The target is a DUF1871 family protein from Bacillaceae. Its site is a patch of helices and adjoining loops where acidic side chains lie beside exposed leucines and aromatic rings.

Target sequence: MKRLALPIVTKHINQWDPEYLLELGAPDDEYEYEIKQIVKAVLESKDEIEVAEAIQDTFRRAFDREYDYEECHTIAAKIWKELYE

Starting nanobody (VHH): EVQLVESGGGLVQPGGSLRLSCAASGRTISNYVFGWFRQAPGKGRELVASISAHRNRKYYPDSVEGRFTISRDNAKRMVYLQMNSLRAEDTAVYYCAAKEVGPGEPSEAYWGQGTQVTVSS

Folding the sequences together gives this model.
């Protein structure tokens, strides 16, 4: 559900912090735009592979650099598992 | 490896302005996130501005929002902090810090030596 997905995606994206913004001290809503895009994608995805691609695409667009697929897949797997528990 | 040197600190009256500079040497800075921190005597180190490596996404705490502006010039390897409407409570040593983002193993953050800002009548 959208409500359940938001806190789950938020947790895992913020723990990942691939731009080190939170480590430097930005607040926990720093990635909220990216998180909202990923929540939308999670609710439309058939599997964790599609979620991984959505994470990768969302962050590439937001930060204008390439993200490692396996790194994104690791995050996607955690999100997917928690949603289907 | 990146070395960071802050400059531009000094003595200024309340309501005044200063522009701090952080000169980076060693490498290009396009893949680095930067932050400005300050530490007053007897207090902890506080983030006052950050700027992302790409797309210049900026953050400011409420205490300085609207008064401080971070910017970067990757070609000159410079990061700046424009401080306006300065108050006595802004008195601190200001530090520039940087961390590389991107593929590969995480690295330690780099810190400058700091520059003193004193806001006093």

All structures and binding outcomes here were estimated computationally, and none was measured. Numbering runs sequentially along each chain rather than following an antibody scheme. Each nanobody mutant was made from, and compared with, the best design so far (the incumbent), and its substitutions were kept only if it ranked higher.

Valine 33 to alanine with arginine 57 to glutamate ranked lower than the start. Val33 in CDR1 had rested against the target's Leu24. Arg57 in CDR2 had formed salt bridges with target Glu30 and Glu34, hydrogen-bonded to the Glu30 backbone and leaned on Phe63. The mutant had no reliable pose, but a glutamate facing those acids would probably be repelled.

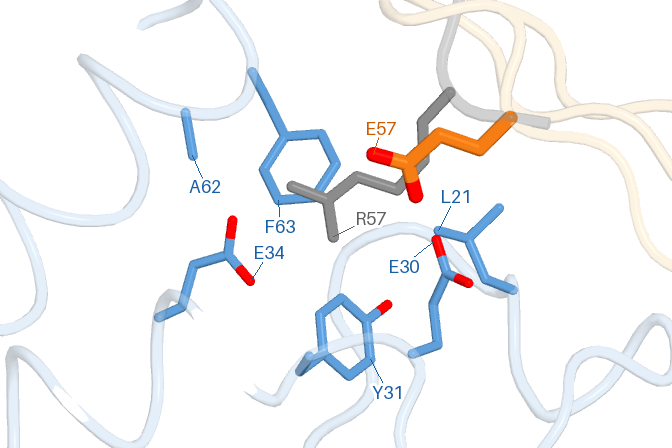
Arginine 57 to glutamate near target Glu30, Glu34 and Phe63, with the old side chain gray, the new one orange and target residues blue. The close-ups each come from a single predicted structure, whose polar contacts are dashed; the text goes by what most predictions agree on, which may be fewer bonds.

Combining glycine 35 to serine, arginine 55 to aspartate and arginine 57 to glutamate made predicted binding much weaker. Gly35 had only grazed target Leu24, while Arg55 had hydrogen-bonded to the target's Arg61 backbone and lain against Phe63 and Asp64. The new contacts were uncertain, though reversing two positive charges plausibly suited this acidic surface poorly.

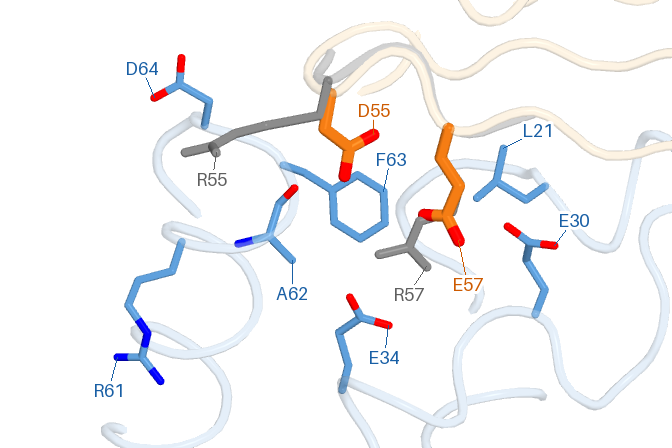
Arginine 57 to glutamate and arginine 55 to aspartate, laid onto the earlier pose near target Glu30, Glu34 and Asp64.

Histidine 54 to phenylalanine plus arginine 57 to tyrosine was predicted to be deleterious. His54 had contacted the target's Arg65, and neither new ring could be placed with confidence. Tyrosine might cover target Phe63, but it lacks the charge to replace arginine's salt bridges.

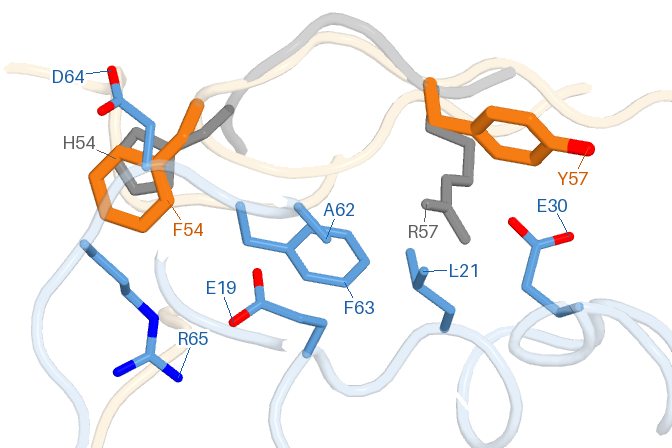
Arginine 57 to tyrosine and histidine 54 to phenylalanine, laid onto the earlier pose near target Glu30, Phe63 and Arg65.

With glycine 35 to serine and tyrosine 59 to lysine, the modelled interaction got weaker. The nanobody's Tyr59 had covered Ala26 and Pro27 in a target loop. No dependable pose emerged, but a flexible, charged lysine may match that small nonpolar surface less well than a ring, and serine may have crowded target Leu24.

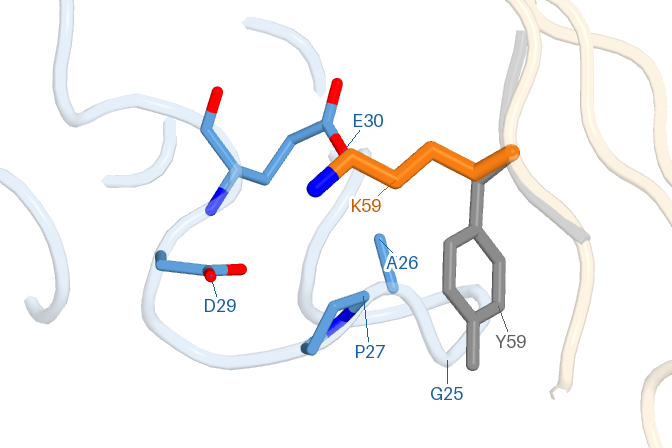
Tyrosine 59 to lysine, laid onto the earlier pose beside target Ala26 and Pro27.

The mutant carrying phenylalanine 34 to leucine and lysine 99 to arginine ranked lower. Phe34 had hardly reached target Leu24, whereas Lys99 in CDR3 had lain along target Tyr20 and formed a salt bridge with Glu23. Arginine preserves the charge, so its broader tip may have fitted poorly, although the uncertain pose left the cause open.

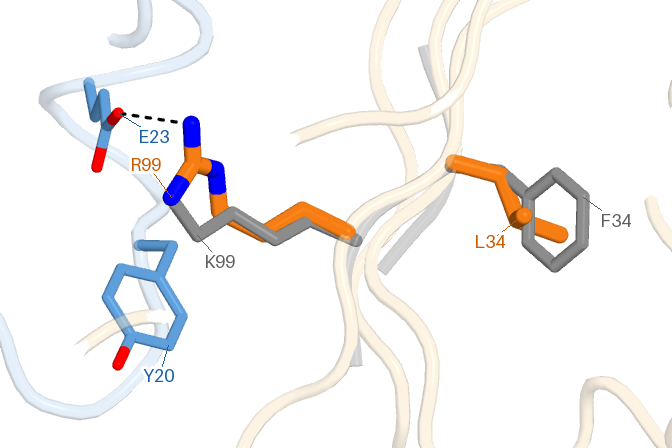
Lysine 99 to arginine and phenylalanine 34 to leucine, with target Tyr20 and Glu23.

Changing arginine 57 to isoleucine and tyrosine 59 to phenylalanine weakened predicted binding. Phenylalanine retains the ring that had met target Ala26 and Pro27, but isoleucine cannot pair with target Glu30 or Glu34. The missing charge seemed the likelier cause, with no trustworthy pose to confirm it.

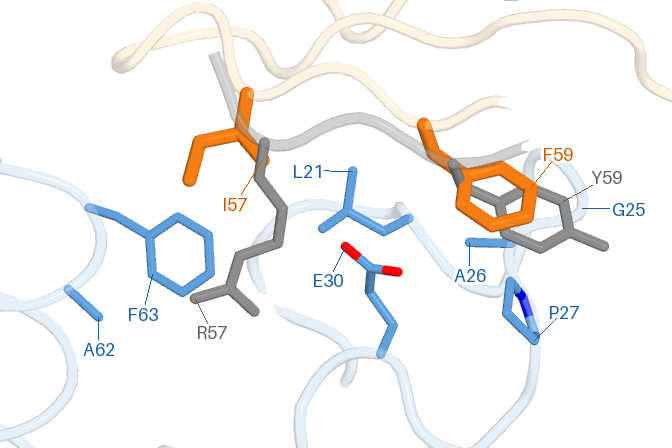
Arginine 57 to isoleucine and tyrosine 59 to phenylalanine near target Pro27, Glu30 and Phe63.

Valine 33 to proline with alanine 109 to isoleucine was predicted to be neutral. Proline, similar to valine in size, kept the contact with target Leu24. Ile109 reached target Glu23, where alanine had made no lasting contact, but this brought no net benefit, and the starting design remained the incumbent.

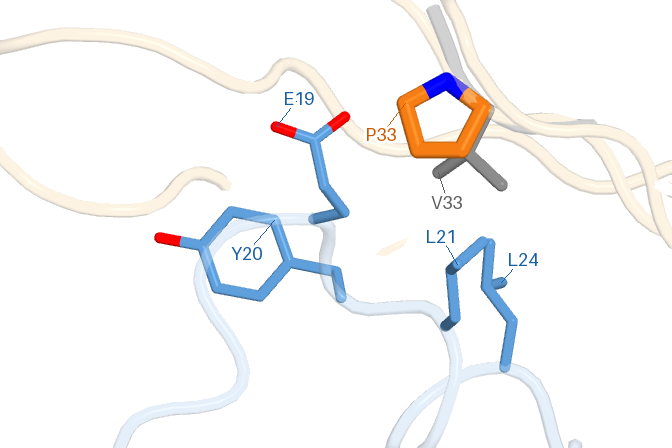
Valine 33 to proline beside target Leu21 and Leu24.

After valine 101 to alanine and glycine 102 to glutamate, predicted binding was weaker. In CDR3, Val101 had sat against target Glu19 and Tyr20, and Gly102 had brushed target Arg65. The mutant's placement was unreliable, but alanine offers less packing surface, and glutamate adds negative charge while restricting the backbone more than glycine does.

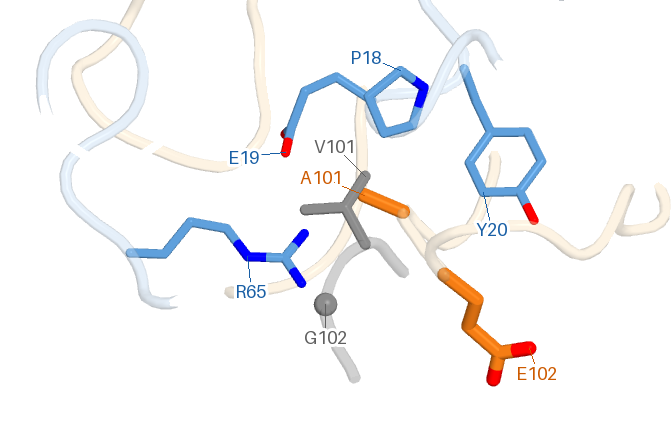
Valine 101 to alanine and glycine 102 to glutamate near target Glu19, Tyr20 and Arg65.

Pairing arginine 57 to tyrosine with proline 106 to isoleucine gave a lower-ranking mutant. It removed both the charged partner of target Glu30 and Glu34 and a proline that had rested on target Tyr20. Either loss could have mattered, and the new contacts could not be established.

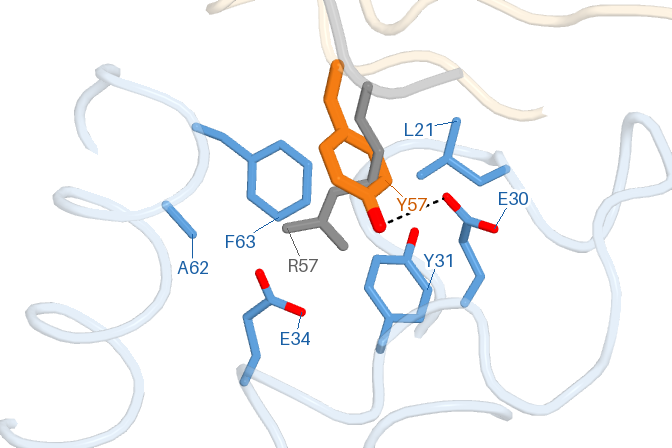
Arginine 57 to tyrosine near target Glu30, Glu34 and Phe63.

Valine 33 to alanine, histidine 54 to arginine and lysine 99 to isoleucine together ranked far higher, and this mutant became the incumbent. Ile99 gave up lysine's salt bridge to target Glu23 but still lay against Tyr20 and Glu23, and now reached Leu24. Ala33 only skimmed target Leu24 and Glu19, while Arg54 kept histidine's contact with target Arg65.

Elsewhere, the nanobody's Ser107 gained packing and a backbone hydrogen bond with target Tyr20 as Val101 lost touch with that residue. Isoleucine may have taken over nonpolar surface vacated by Val33, and Arg54 may have suited the target's overall negative charge, but no substitution was tested alone.

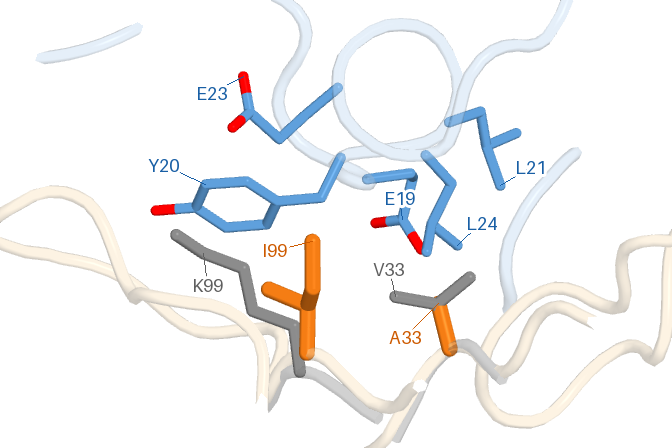
Lysine 99 to isoleucine and valine 33 to alanine beside target Tyr20, Glu23 and Leu24.

On that background, serine 52 to asparagine plus isoleucine 99 to leucine made the modelled interaction much weaker. Ser52 had sat against target Phe63, where asparagine may have been too large. Leucine branches differently from isoleucine and may have fitted target Tyr20 and Leu24 less well. No credible pose distinguished these explanations.

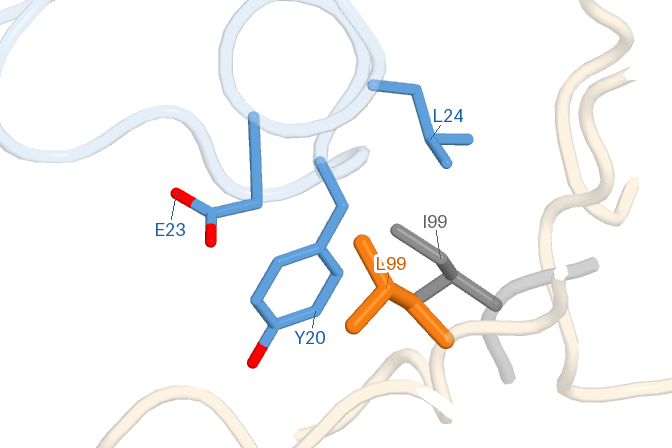
Isoleucine 99 to leucine with target Tyr20, Glu23 and Leu24.

Arginine 55 to glycine with isoleucine 99 to lysine ranked about level with the incumbent and was not kept. Lys99 recovered its salt bridge to target Glu23 but lost Leu24, and the nanobody's Ser107 let go of target Tyr20. Gly55 dropped arginine's contacts, while neighbouring Asn56 gained a hydrogen bond to the target's Ala62 backbone and contact with Phe63. A gain in CDR2 may have offset a loss in CDR3.

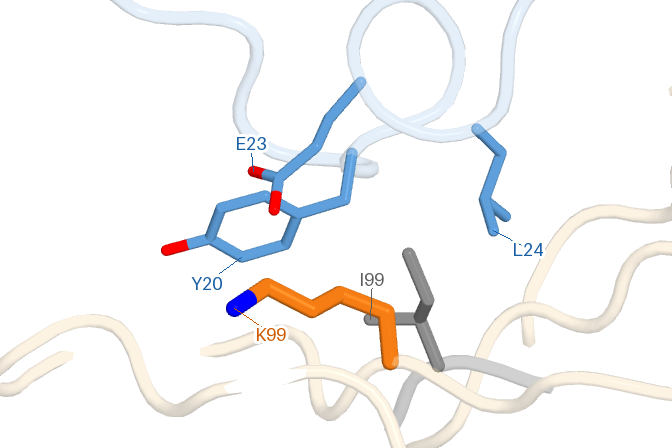
Isoleucine 99 to lysine with target Tyr20, Glu23 and Leu24.

The combination of alanine 33 to leucine, serine 52 to threonine and isoleucine 99 to valine was predicted to be strongly deleterious. It enlarged two small residues near target Leu24 and Phe63 and shortened the side chain spanning target Tyr20 and Leu24. Crowding and lost packing were both plausible, but the pose was unresolved.

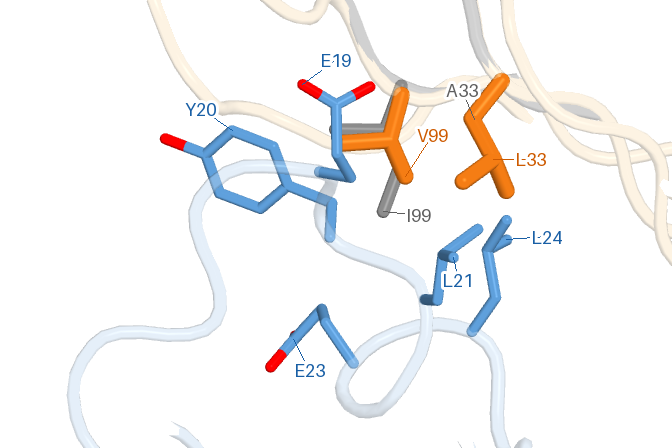
Isoleucine 99 to valine and alanine 33 to leucine, laid onto the earlier pose near target Tyr20 and Leu24.

Phenylalanine 34 to asparagine, serine 52 to proline and arginine 54 to phenylalanine ranked far lower together. Ser52 and Arg54 had met target Phe63 and Arg65, respectively, and the mutant could not be reliably placed. Proline could have distorted CDR2 as it lost a positive charge, and polar asparagine could have unsettled a position that usually faces the nanobody's core.

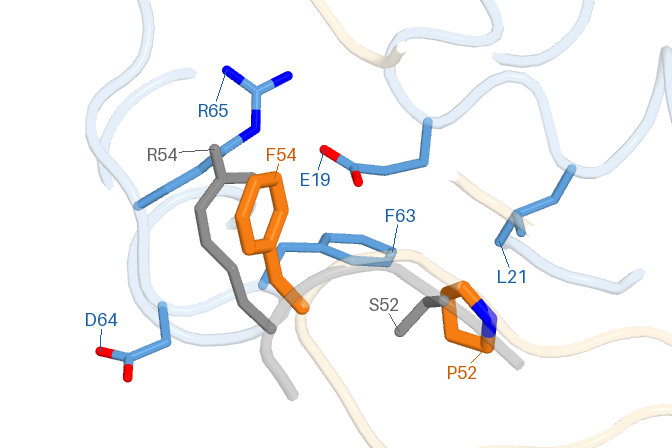
Arginine 54 to phenylalanine and serine 52 to proline near target Phe63 and Arg65.

With serine 52 to proline and serine 107 to threonine, predicted binding was much weaker. The serines had engaged target Phe63 and Tyr20, respectively. Proline constrains the backbone and threonine adds a methyl group, so either might have disturbed a close fit, though no convincing pose showed how.

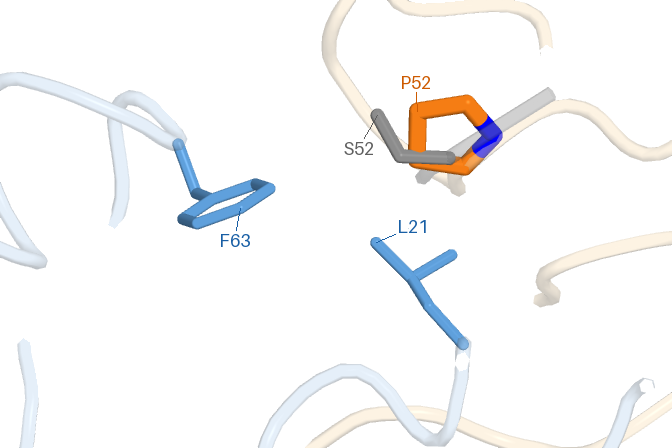
Serine 52 to proline beside target Leu21 and Phe63.

Phenylalanine 34 to valine plus alanine 109 to threonine was predicted to be beneficial, and both were carried forward. Val34 only grazed target Leu24, as phenylalanine had, and nanobody position 109 still made no persistent contact. The contacts did not explain this gain.

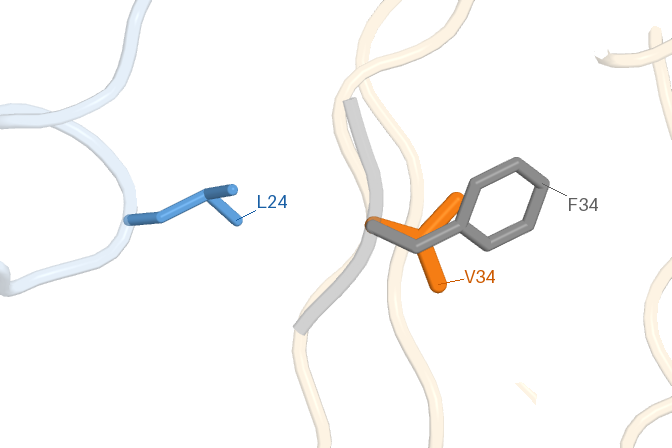
Phenylalanine 34 to valine near target Leu24.

Arginine 55 to glycine with glycine 104 to proline strengthened the modelled interaction, giving a new incumbent. Arg55's contacts with target Phe63 and Asp64 disappeared, as did Ser52's with target Leu21. In exchange, Asn56 again engaged the target's Ala62 backbone and Phe63, and Arg57 added packing against target Glu30. Both Gly55 mutants showed these gains, suggesting that glycine let CDR2 settle differently. Pro104, like the glycine before it, made no lasting contact, but may have stiffened CDR3.

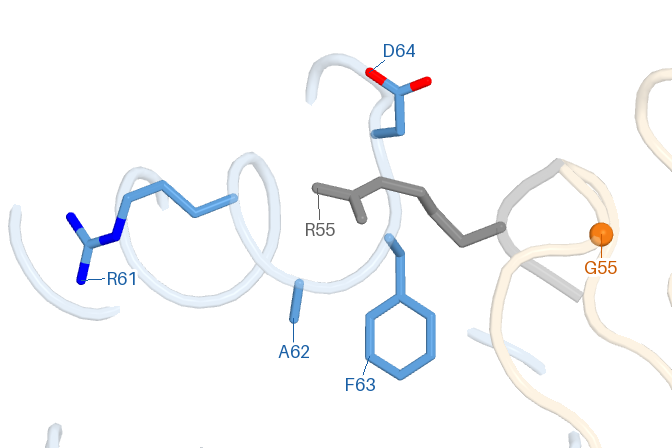
Arginine 55 to glycine beside target Arg61, Ala62, Phe63 and Asp64.

The mutant with arginine 57 to glutamine and valine 101 to isoleucine ranked far lower. Gln57 stayed against target Phe63 and hydrogen-bonded to the Ala62 backbone, but lost the salt bridges to Glu30 and Glu34 and the bond to the Glu30 backbone. Ile101 kept valine's contacts with target Glu19, Tyr20 and Arg65, although the nanobody's Ser107 lost its hydrogen bond to Tyr20. Lost charge pairing was the likeliest cause, consistent with the other replacements of Arg57.

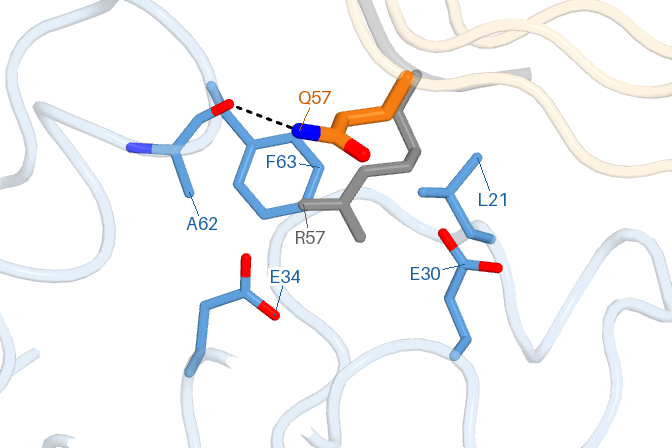
Arginine 57 to glutamine near target Glu30, Glu34, Ala62 and Phe63.

Alanine 33 to valine, serine 52 to glycine and glycine 102 to arginine left predicted binding much weaker. Glycine removed the side chain beside target Phe63, valine may have crowded the nanobody's Ile99 near target Leu24, and arginine added bulk close to target Arg65 and Glu71. Without a reliable pose, these remained possibilities.

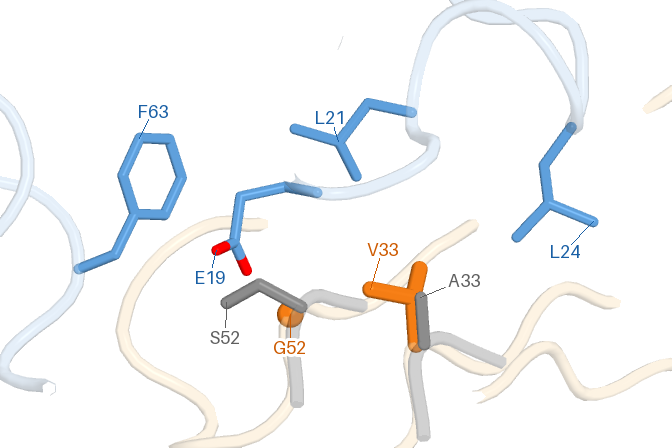
Alanine 33 to valine and serine 52 to glycine near target Leu21, Leu24 and Phe63.

The best design overall therefore carried Ala33, Val34, Arg54, Gly55, Ile99, Pro104 and Thr109. It ranked far higher than the start and had a confidently predicted interface.

Its sequence: EVQLVESGGGLVQPGGSLRLSCAASGRTISNYAVGWFRQAPGKGRELVASISARGNRKYYPDSVEGRFTISRDNAKRMVYLQMNSLRAEDTAVYYCAAIEVGPPEPSETYWGQGTQVTVSS

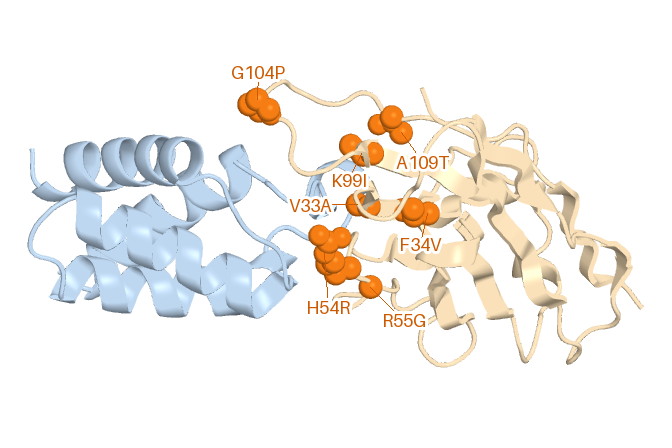
The whole final complex, with the target pale blue, the nanobody pale orange and side chains that differ from the start as orange spheres.

For this target, the predictions favored a binder with arginine at position 57, paired with target Glu30 and Glu34. Every mutant replacing it ranked lower, although each carried other substitutions too. Around it in CDR2, they favored a small Ser52 against target Phe63, Arg54 and Asn56 hydrogen-bonding to the target backbone at Asp64 and Ala62, a flexible Gly55 between them, and aromatic Tyr59 over target Ala26 and Pro27.

Around target Tyr20 and Leu24, the favored binder residues were mostly nonpolar: Ile99, Val101 and framework Phe37, with Leu47 against target Gly25. A small Ala33 sat alongside them, and Ser107 supplied a backbone hydrogen bond to target Tyr20. The predictions argued against adding acidic residues to the binding loops, replacing Ser52, or assuming that a similar side chain would serve equally well at binder position 99.